Mutating a nanobody against a cotton phosphotransfer protein

The surface covered by the binder was a mostly helical face of a histidine-containing phosphotransfer protein from Gossypium (cotton), with a few loop residues alongside. It offered a mixture of acidic, small polar and hydrophobic side chains. The binder was a nanobody of 120 residues.

Target sequence, possibly one domain of the protein: MVGRTEHFVQLINTYCLDVESILAQLASSIDLPEVDFSKLAALAAEVTERSSRIGAEHVRLACVDLMQACEQMQKQKYETFLNALFH

Starting nanobody: QVQLQESGGGLVQAGGSLRLSCAASGSISGIIVMGWYRQAPGKQRELVAHSFDDGRTYYADSVKGRFTISRDNAKNTVYLQMNSLKPEDTAVYYCNAIRMTGYRILGSYWGQGTQVTVSS

In silico complex, binder last:
């Protein structure tokens, strides 16, 4: 049976890959002719949930700001917060 | 700017296979992520697969085990091997690339798409 340390490392590795893929989706969506802020907010909410589970608070807080910008349809704020996530 | 050229789409029967290619040209330094998206009629464009410059790959659940993304860094080309195709895979497939320097996104680029049609 996999020990706690190996399980935690696997959780972190899965988190990083999944989050990086979601962040790439967020970055690519801004260049589409029609920006679907509802979908962008859903993707940001998923990163927020996953970040909370492993204590990645800096990522979680940036995603909360991103969801607020999406709700208000503010593309410029969205791009600013998105770049902060790649920090 | 980055230009992306897709190829390899077509008509195939269910259970068949296709291989898509996407060649990147132009200002290609700093392309960290390349990937494939697809858009079926009346639906939003959705992620199919990502290939990261360190070799890691990510797949949408709907294609895991059937599709394989690969990358030839010498040719700046990404491939999508699509096996066990289903009518639900019918869509226009778009190549995407993300350029970065350090932590900053320099741009996200799309190809014009290639049609894949899977008949039953």
């Amino acid at each position: 049976m996999v020990g706690r340390t190996e399980h935690f490392v696997q959780l972190i590795n899965t988190y990083c890959l999944d989050v990086e893929s979601i962040l790439a989706q967020l970055a690519s969506s801004i260049d589409l002719p029609e920006v679907d802020f509802s979908k962008l907010a859903a993707l940001a909410a998923e990163v927020t949930e996953r970040s909370s589970r492993i204590g990645a608070e800096h990522v979680r807080l940036a995603c909360v700001d991103l969801m607020q910008a999406c709700e208000q349809m503010q593309k410029q704020k969205y791009e600013t917060f998105l770049n902060a996530l790649f920090h | 700017q980055v230009q992306l050229q897709e190829s390899g789409g077509g008509l195939v029967q269910a259970g068949g296979s296709l291989r898509l290619s996407c060649a990147a040209s132009g200002s290609i330094s700093g392309i960290i992520v390349m990937g494939w998206y697809r858009q079926a009629p009346g639906k939003q464009r959705e992620l199919v697969a990502h290939s990261f410059d360190d070799g890691r790959t990510y797949y949408a659940d709907s294609v895991k085990g059937r599709f394989t993304i690969s990358r030839d860094n010498a040719k700046n080309t990404v491939y999508l091997q699509m096996n066990s195709l289903k009518p639900e895979d019918t869509a226009v497939y778009y190549c995407n690339a993300i350029r970065m320097t350090g932590y900053r996104i320099l741009g996200s680029y799309w190809g014009q798409g290639t049609q894949v049609t899977v008949s039953s």

All structures and binding outcomes here were computed predictions, with no experimental measurement behind them. Numbering ran sequentially along each chain, without an antibody scheme. Each mutant was made from the current lead, the best design up to that point, and compared with it. The starting nanobody could not be placed reliably on the target.

Mutant 1 combined R to L at position 56, I to E at position 98 and Y to V at position 103, and was flagged as probably looser than the current lead. These changes removed a positive charge from CDR2, added a negative one to CDR3 and shortened an aromatic side chain. Neither design had a dependable pose, so contacts could not explain the drop.

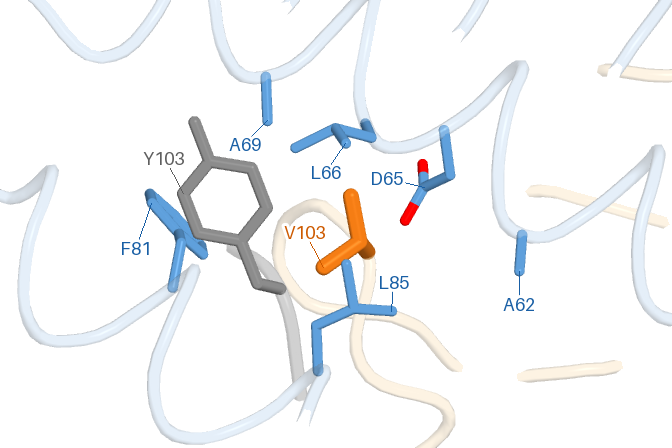
Y to V at position 103, with the old binder laid onto the new pose near target A62, D65, L66 and F81; the old side chain is gray, the new one orange and target residues blue. Dashes in these pictures mark polar contacts in a single prediction; the description keeps to bonds found in a majority of the models.

Mutant 2, with H to N at position 50, R to L at position 56 and R to Y at position 104, was predicted to be a weaker binder. It gave up an arginine in each of CDR2 and CDR3, and its placement remained too uncertain to interpret.

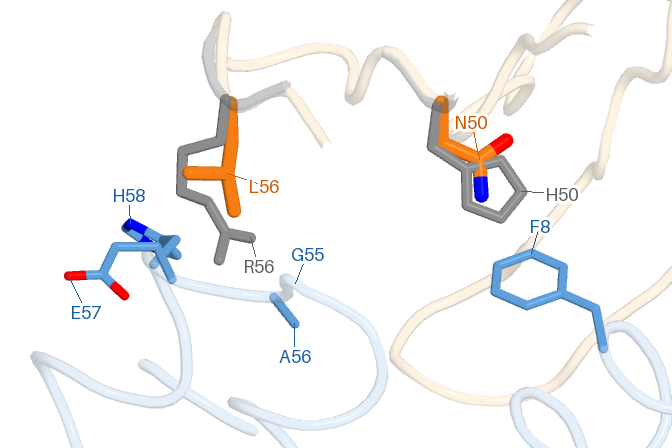
R to L at position 56 and H to N at position 50, with the old binder laid onto the new pose near target F8, E57 and H58.

Following R to G at position 56 and Y to F at position 103, mutant 3 was expected to bind less tightly. The first mutation removed a whole side chain, the second only a hydroxyl. Again there was no trustworthy interface to examine.

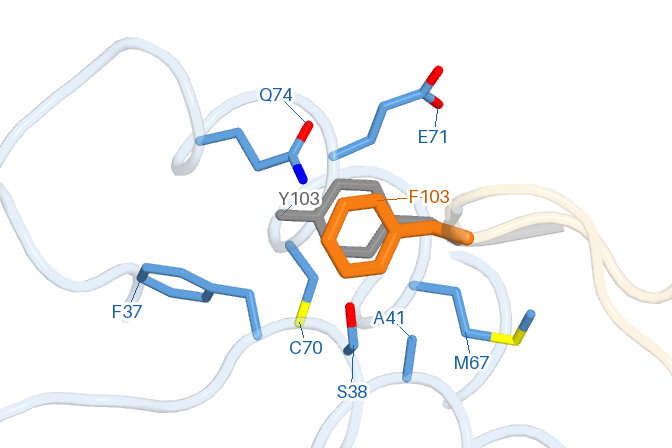
Y to F at position 103, with the old binder laid onto the new pose near target F37, M67 and E71.

Mutant 4 paired Y to L at position 58 with Y to V at position 103 and was flagged as probably looser. Trading these CDR2 and CDR3 rings for aliphatic side chains left the pose unresolved, and the starting nanobody remained the lead.

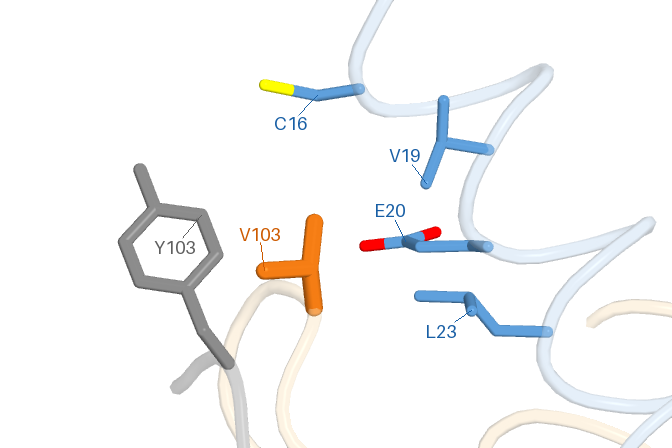
Y to V at position 103, with the old binder laid onto the new pose near target C16, V19, E20 and L23.

Mutant 5, with Y to S at position 103 alone, was predicted to be a stronger binder and became the current lead. A credible pose now emerged, with the new serine against target H87. A small polar residue may have let CDR3 settle where tyrosine had not. The earlier valine and phenylalanine had come with other mutations, so they were not clean comparisons.

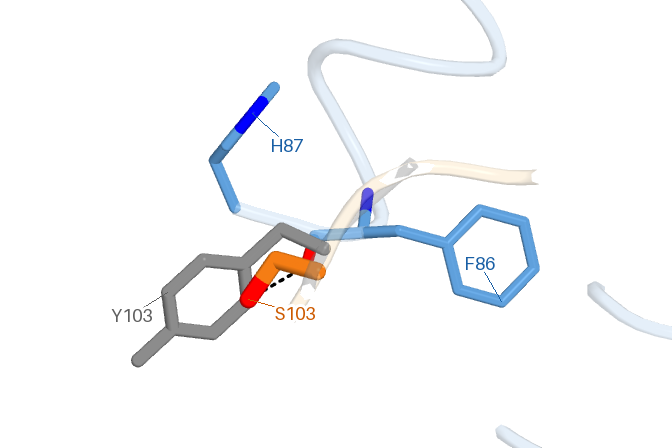
Y to S at position 103, beside target F86 and H87.

Following S to T at position 108, mutant 6 was expected to bind more tightly, and it took over as lead. The CDR3 serine had rested on target S28 and hydrogen bonded to target D31. Threonine kept both interactions and also reached target A27, suggesting that its extra methyl group filled a small space while the hydroxyl still served the aspartate.

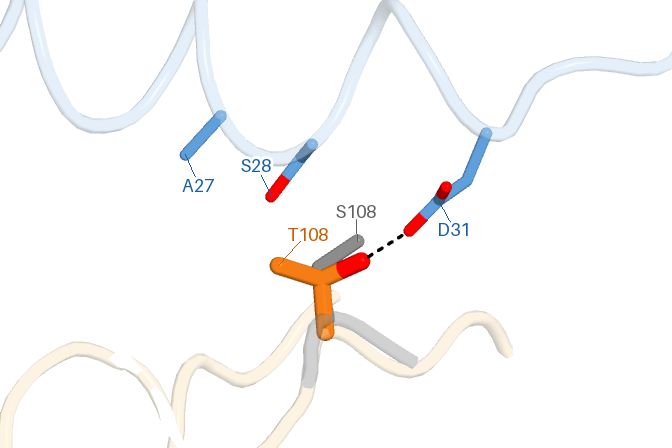
S to T at position 108, beside target A27, S28 and D31.

Mutant 7 carried R to E at position 56, R to M at position 104 and I to W at position 105, and was flagged as probably far looser. In the lead, binder R56 formed a salt bridge with target E20, while binder R104 and I105 lay against target H87 and F86, respectively. The mutant had no reliable pose. Charge repulsion at E20 and crowding near F86 were both plausible, but neither was tested separately.

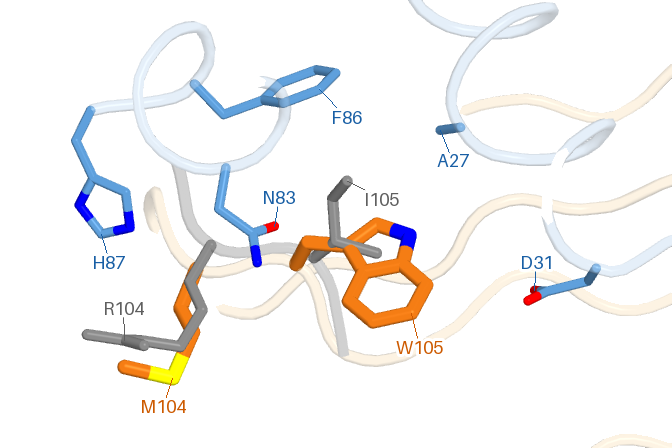
I to W at position 105 and R to M at position 104, with the mutant laid onto the earlier pose near target N83, F86 and H87.

Mutant 8, with H to S at position 50 and M to I at position 100, was predicted to be a much weaker binder. The histidine had nestled against target S21 and hydrogen bonded to it, and the methionine had contacted target F86. The mutant could not be placed with confidence. Serine may have been too short to stand in for histidine, though the branched isoleucine could also have contributed.

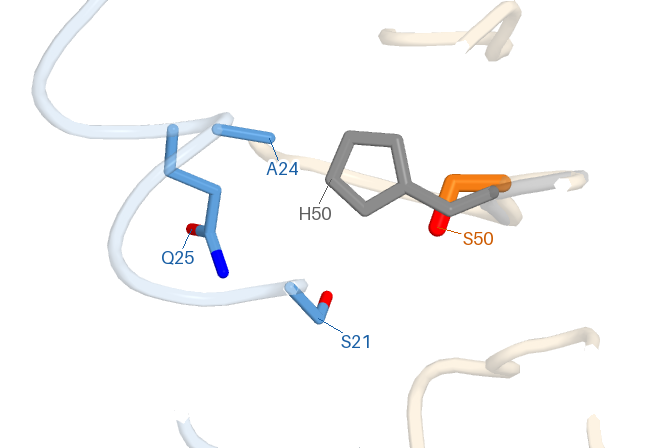
H to S at position 50, with the mutant laid onto the earlier pose near target S21, A24 and Q25.

Following I to W at position 32 and M to K at position 100, mutant 9 was expected to bind more tightly, and both mutations were carried forward. The CDR1 isoleucine had made no consistent contact, whereas tryptophan spread across target E20, A24 and F86. Lysine kept methionine's contact with F86, presumably through its long hydrocarbon stem. The broad new ring was an appealing explanation, but the pair was not separated.

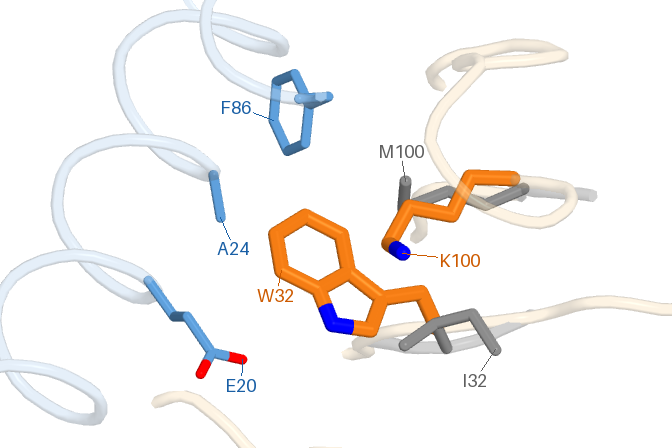
I to W at position 32 and M to K at position 100, beside target E20, A24 and F86.

Mutant 10 reverted T to S at position 108 and was flagged as probably looser. Threonine's packing against target A27 and S28 and its hydrogen bond to target D31 all faded to glancing contacts. This agreed with mutant 6 and suggested that the methyl group helped to seat the hydroxyl. Threonine stayed.

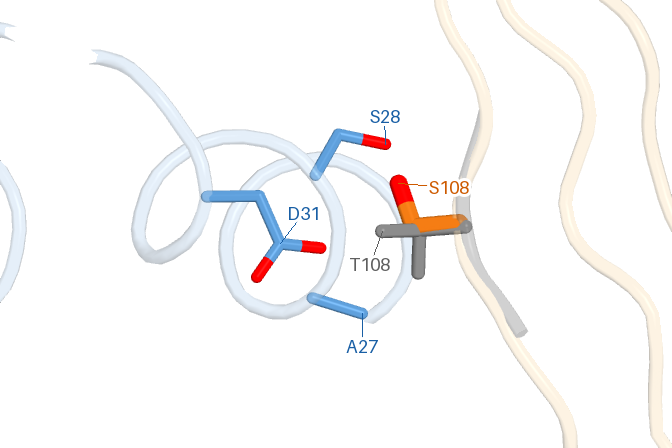
T to S at position 108, beside target A27, S28 and D31.

Mutant 11, with Y to F at position 58, was predicted to bind about as well as the current lead, which was retained. Either ring covered target L17, D18 and S21, so the tyrosine hydroxyl appeared dispensable.

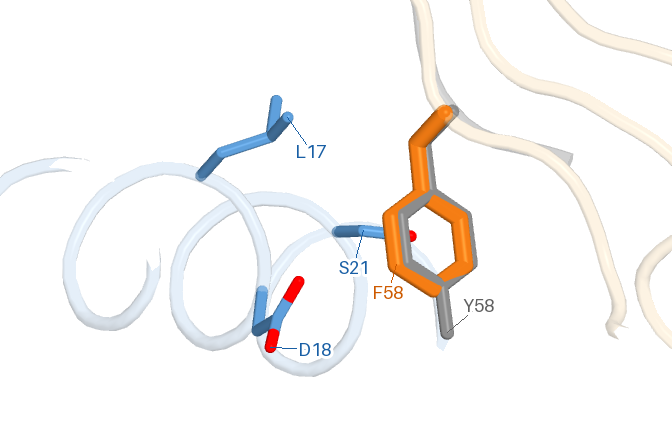
Y to F at position 58, beside target L17, D18 and S21.

Following F to L at position 52, mutant 12 was expected to bind less tightly. This CDR2 phenylalanine had spanned target L17, E20 and S21, and leucine no longer reached S21. Binder V33 picked up a contact with target A24, but that apparently did not make up for the loss of the wide, flat ring.

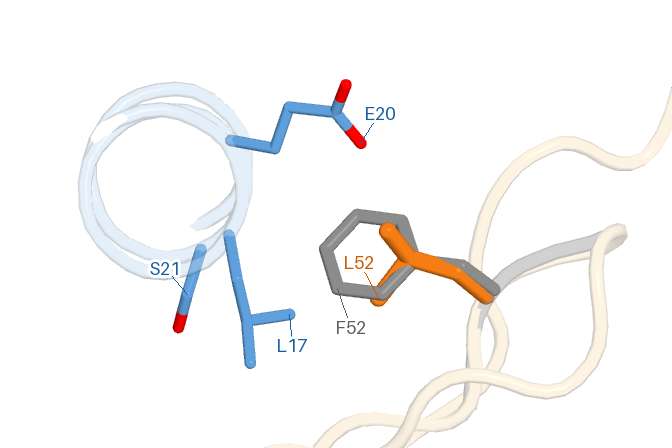
F to L at position 52, beside target L17, E20 and S21.

Mutant 13 combined Y to F at position 58, G to T at position 102 and I to L at position 105. It was flagged as probably tighter and became the lead. Binder F58 kept the tyrosine's contacts, L105 lay on target F86 as isoleucine had, and T102 grazed F86 where glycine had made no steady contact. Binder S103 lost its packing against F86. Since the mutation at 58 had been neutral alone, the CDR3 pair was the likelier source, though the contacts did not show why.

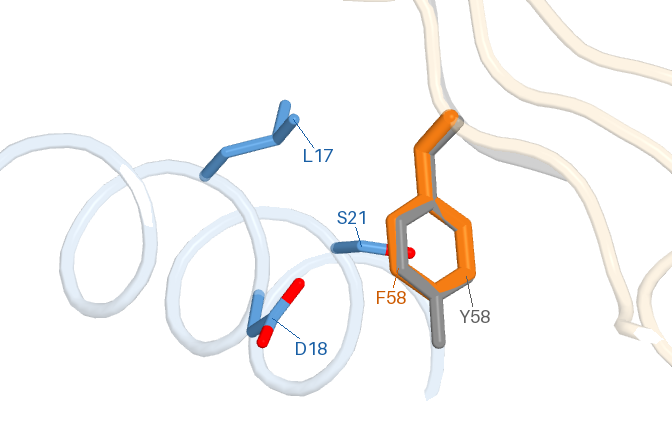
Y to F at position 58, beside target L17, D18 and S21.

Mutant 14, with W to R at position 32 and S to R at position 103, was predicted to be a weaker binder. Tryptophan's coverage of target E20, A24 and F86 vanished, and its replacement found no lasting partner despite the nearby acid. Binder R103 exchanged serine's light contacts with target F86 and H87 for a backbone hydrogen bond to H87, and binder H50 gained contact with target A24. The missing ring probably outweighed these gains, although it was not tested alone.

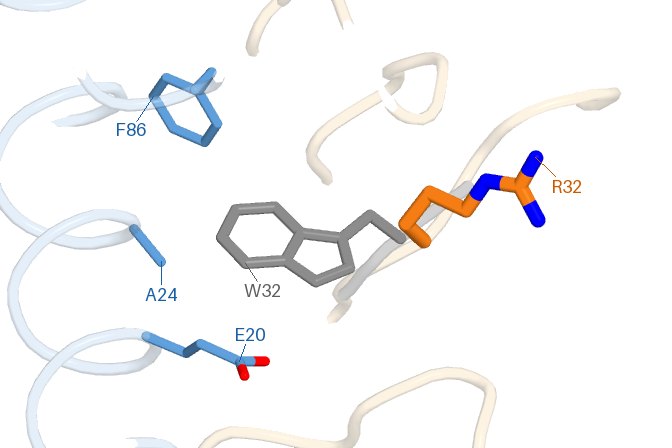
W to R at position 32, beside target E20, A24 and F86.

Following F to G at position 52, N to S at position 96 and L to Y at position 105, mutant 15 was expected to bind far less tightly. The old side chains had supplied the ring over target L17, E20 and S21, a hydrogen bond to target S28, and packing against target F86. With all three altered, no dependable pose remained, and the loss could not be apportioned.

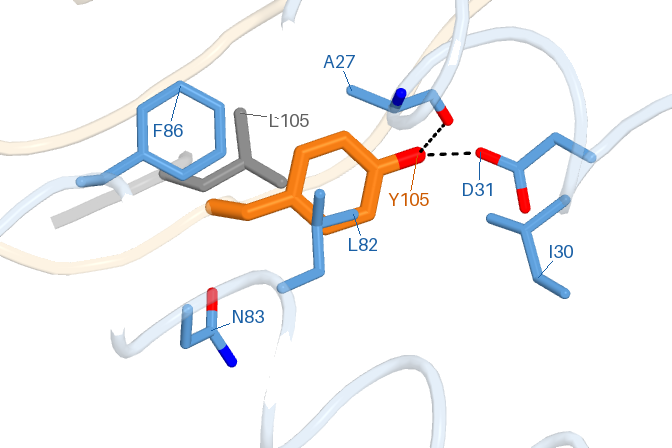
L to Y at position 105, beside target A27, D31, L82 and F86.

Mutant 16, with S to D at position 29, was flagged as probably indistinguishable from the current lead and was not kept. Neither residue at this CDR1 position engaged the target consistently, so the added charge seemed to have nothing to act on.

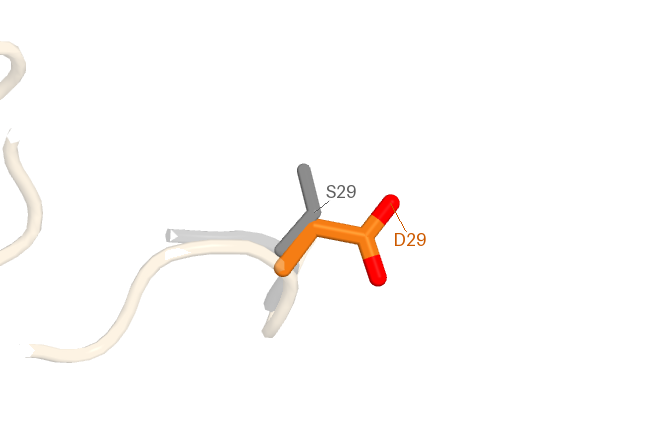
S to D at position 29, with no target residue close enough to be drawn.

Mutant 17, with I to V at position 98, T to S at position 101 and S to D at position 103, was predicted to be a stronger binder and became the lead. Valine only brushed target A24 and S28, whereas isoleucine had pressed against A24. Position 101 stayed clear of the target, and aspartate skimmed target F86 and H87 as serine had. The gains appeared elsewhere: binder W32 formed a hydrogen bond to target E20, and binder L105 reached target A27. The three CDR3 changes may together have let their neighbors settle closer.

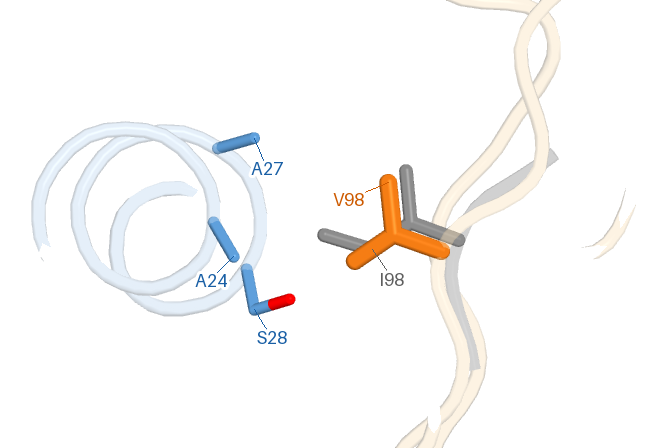
I to V at position 98, beside target A24, A27 and S28.

Following F to I at position 52, R to K at position 56 and T to A at position 108, mutant 18 was expected to bind far less tightly. Isoleucine retained target E20 but lost L17 and S21. Lysine kept arginine's contact with target L17 but not its salt bridge to E20. Alanine still met target S28, but lost A27 and had no hydroxyl for D31. Binder V33 gained target A24, while binder Y37 left target Q25 and binder D54 came close to the like charge of E20. Any of these setbacks could have contributed.

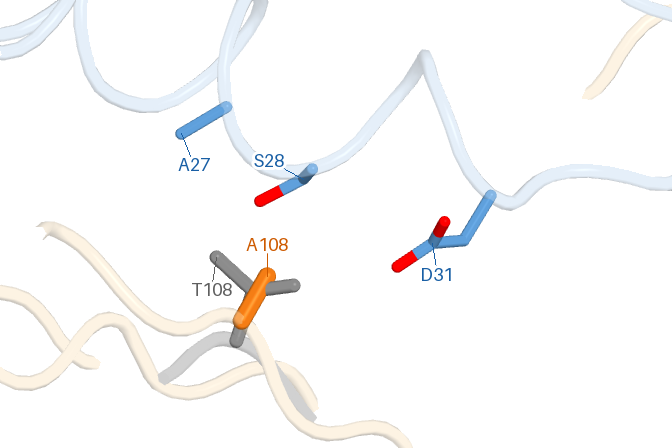
T to A at position 108, beside target A27, S28 and D31.

Mutant 19, with R to V at position 104, was flagged as probably looser. Arginine had only grazed target F86, and valine made similarly faint contacts with F86 and H87. However, binder W32 lost its hydrogen bond to target E20, suggesting that this CDR3 residue influenced the fit indirectly.

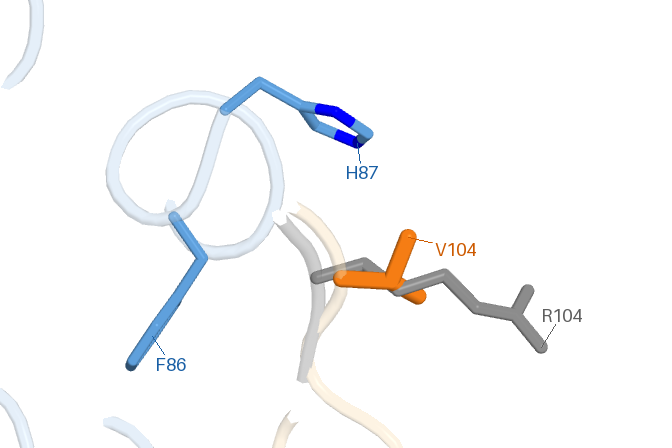
R to V at position 104, beside target F86 and H87.

The best design overall was mutant 17, predicted to bind far better than the start, with moderate confidence in its modelled interface. It differed from the start by W32, F58, V98, K100, S101, T102, D103, L105 and T108.

Final nanobody: QVQLQESGGGLVQAGGSLRLSCAASGSISGIWVMGWYRQAPGKQRELVAHSFDDGRTFYADSVKGRFTISRDNAKNTVYLQMNSLKPEDTAVYYCNAVRKSTDRLLGTYWGQGTQVTVSS

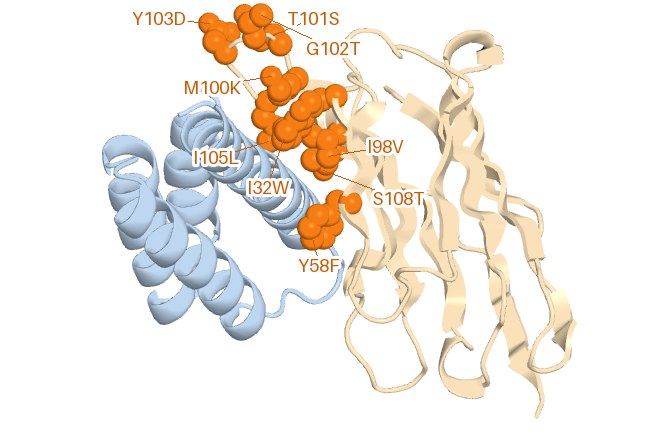
The final complex, with the target pale blue, the binder pale orange and the side chains that differ from the start shown as orange spheres.

Taken together, the predictions favored aromatic cover along the target helix from L17 to A24. Binder F52 spanned target L17, E20 and S21, either phenylalanine or tyrosine served at binder position 58, and binder W32 linked target E20 and A24 to F86. The polar groups had matching partners: binder R56 and W32 for target E20, binder H50 for target S21, binder N96 for target S28, and binder T108 for target D31. Binder K100 and L105 offered hydrocarbon surface to target F86, and the successive leads carried a small polar or acidic residue at binder position 103. The framework completed the modelled interface, with Y37 and L47 on target Q25, Q44 on target D36, R45 at target L32 and K39, and W110 on target S28 and L32, though none of these was mutated.

The clearest things to avoid, each predicted to weaken binding by itself, were leucine at binder position 52, serine at 108 and valine at 104. Evidence from combined mutations argued more tentatively against replacing binder W32, H50, N96 or R56, placing a large aromatic at 105, or bringing an acid close to target E20.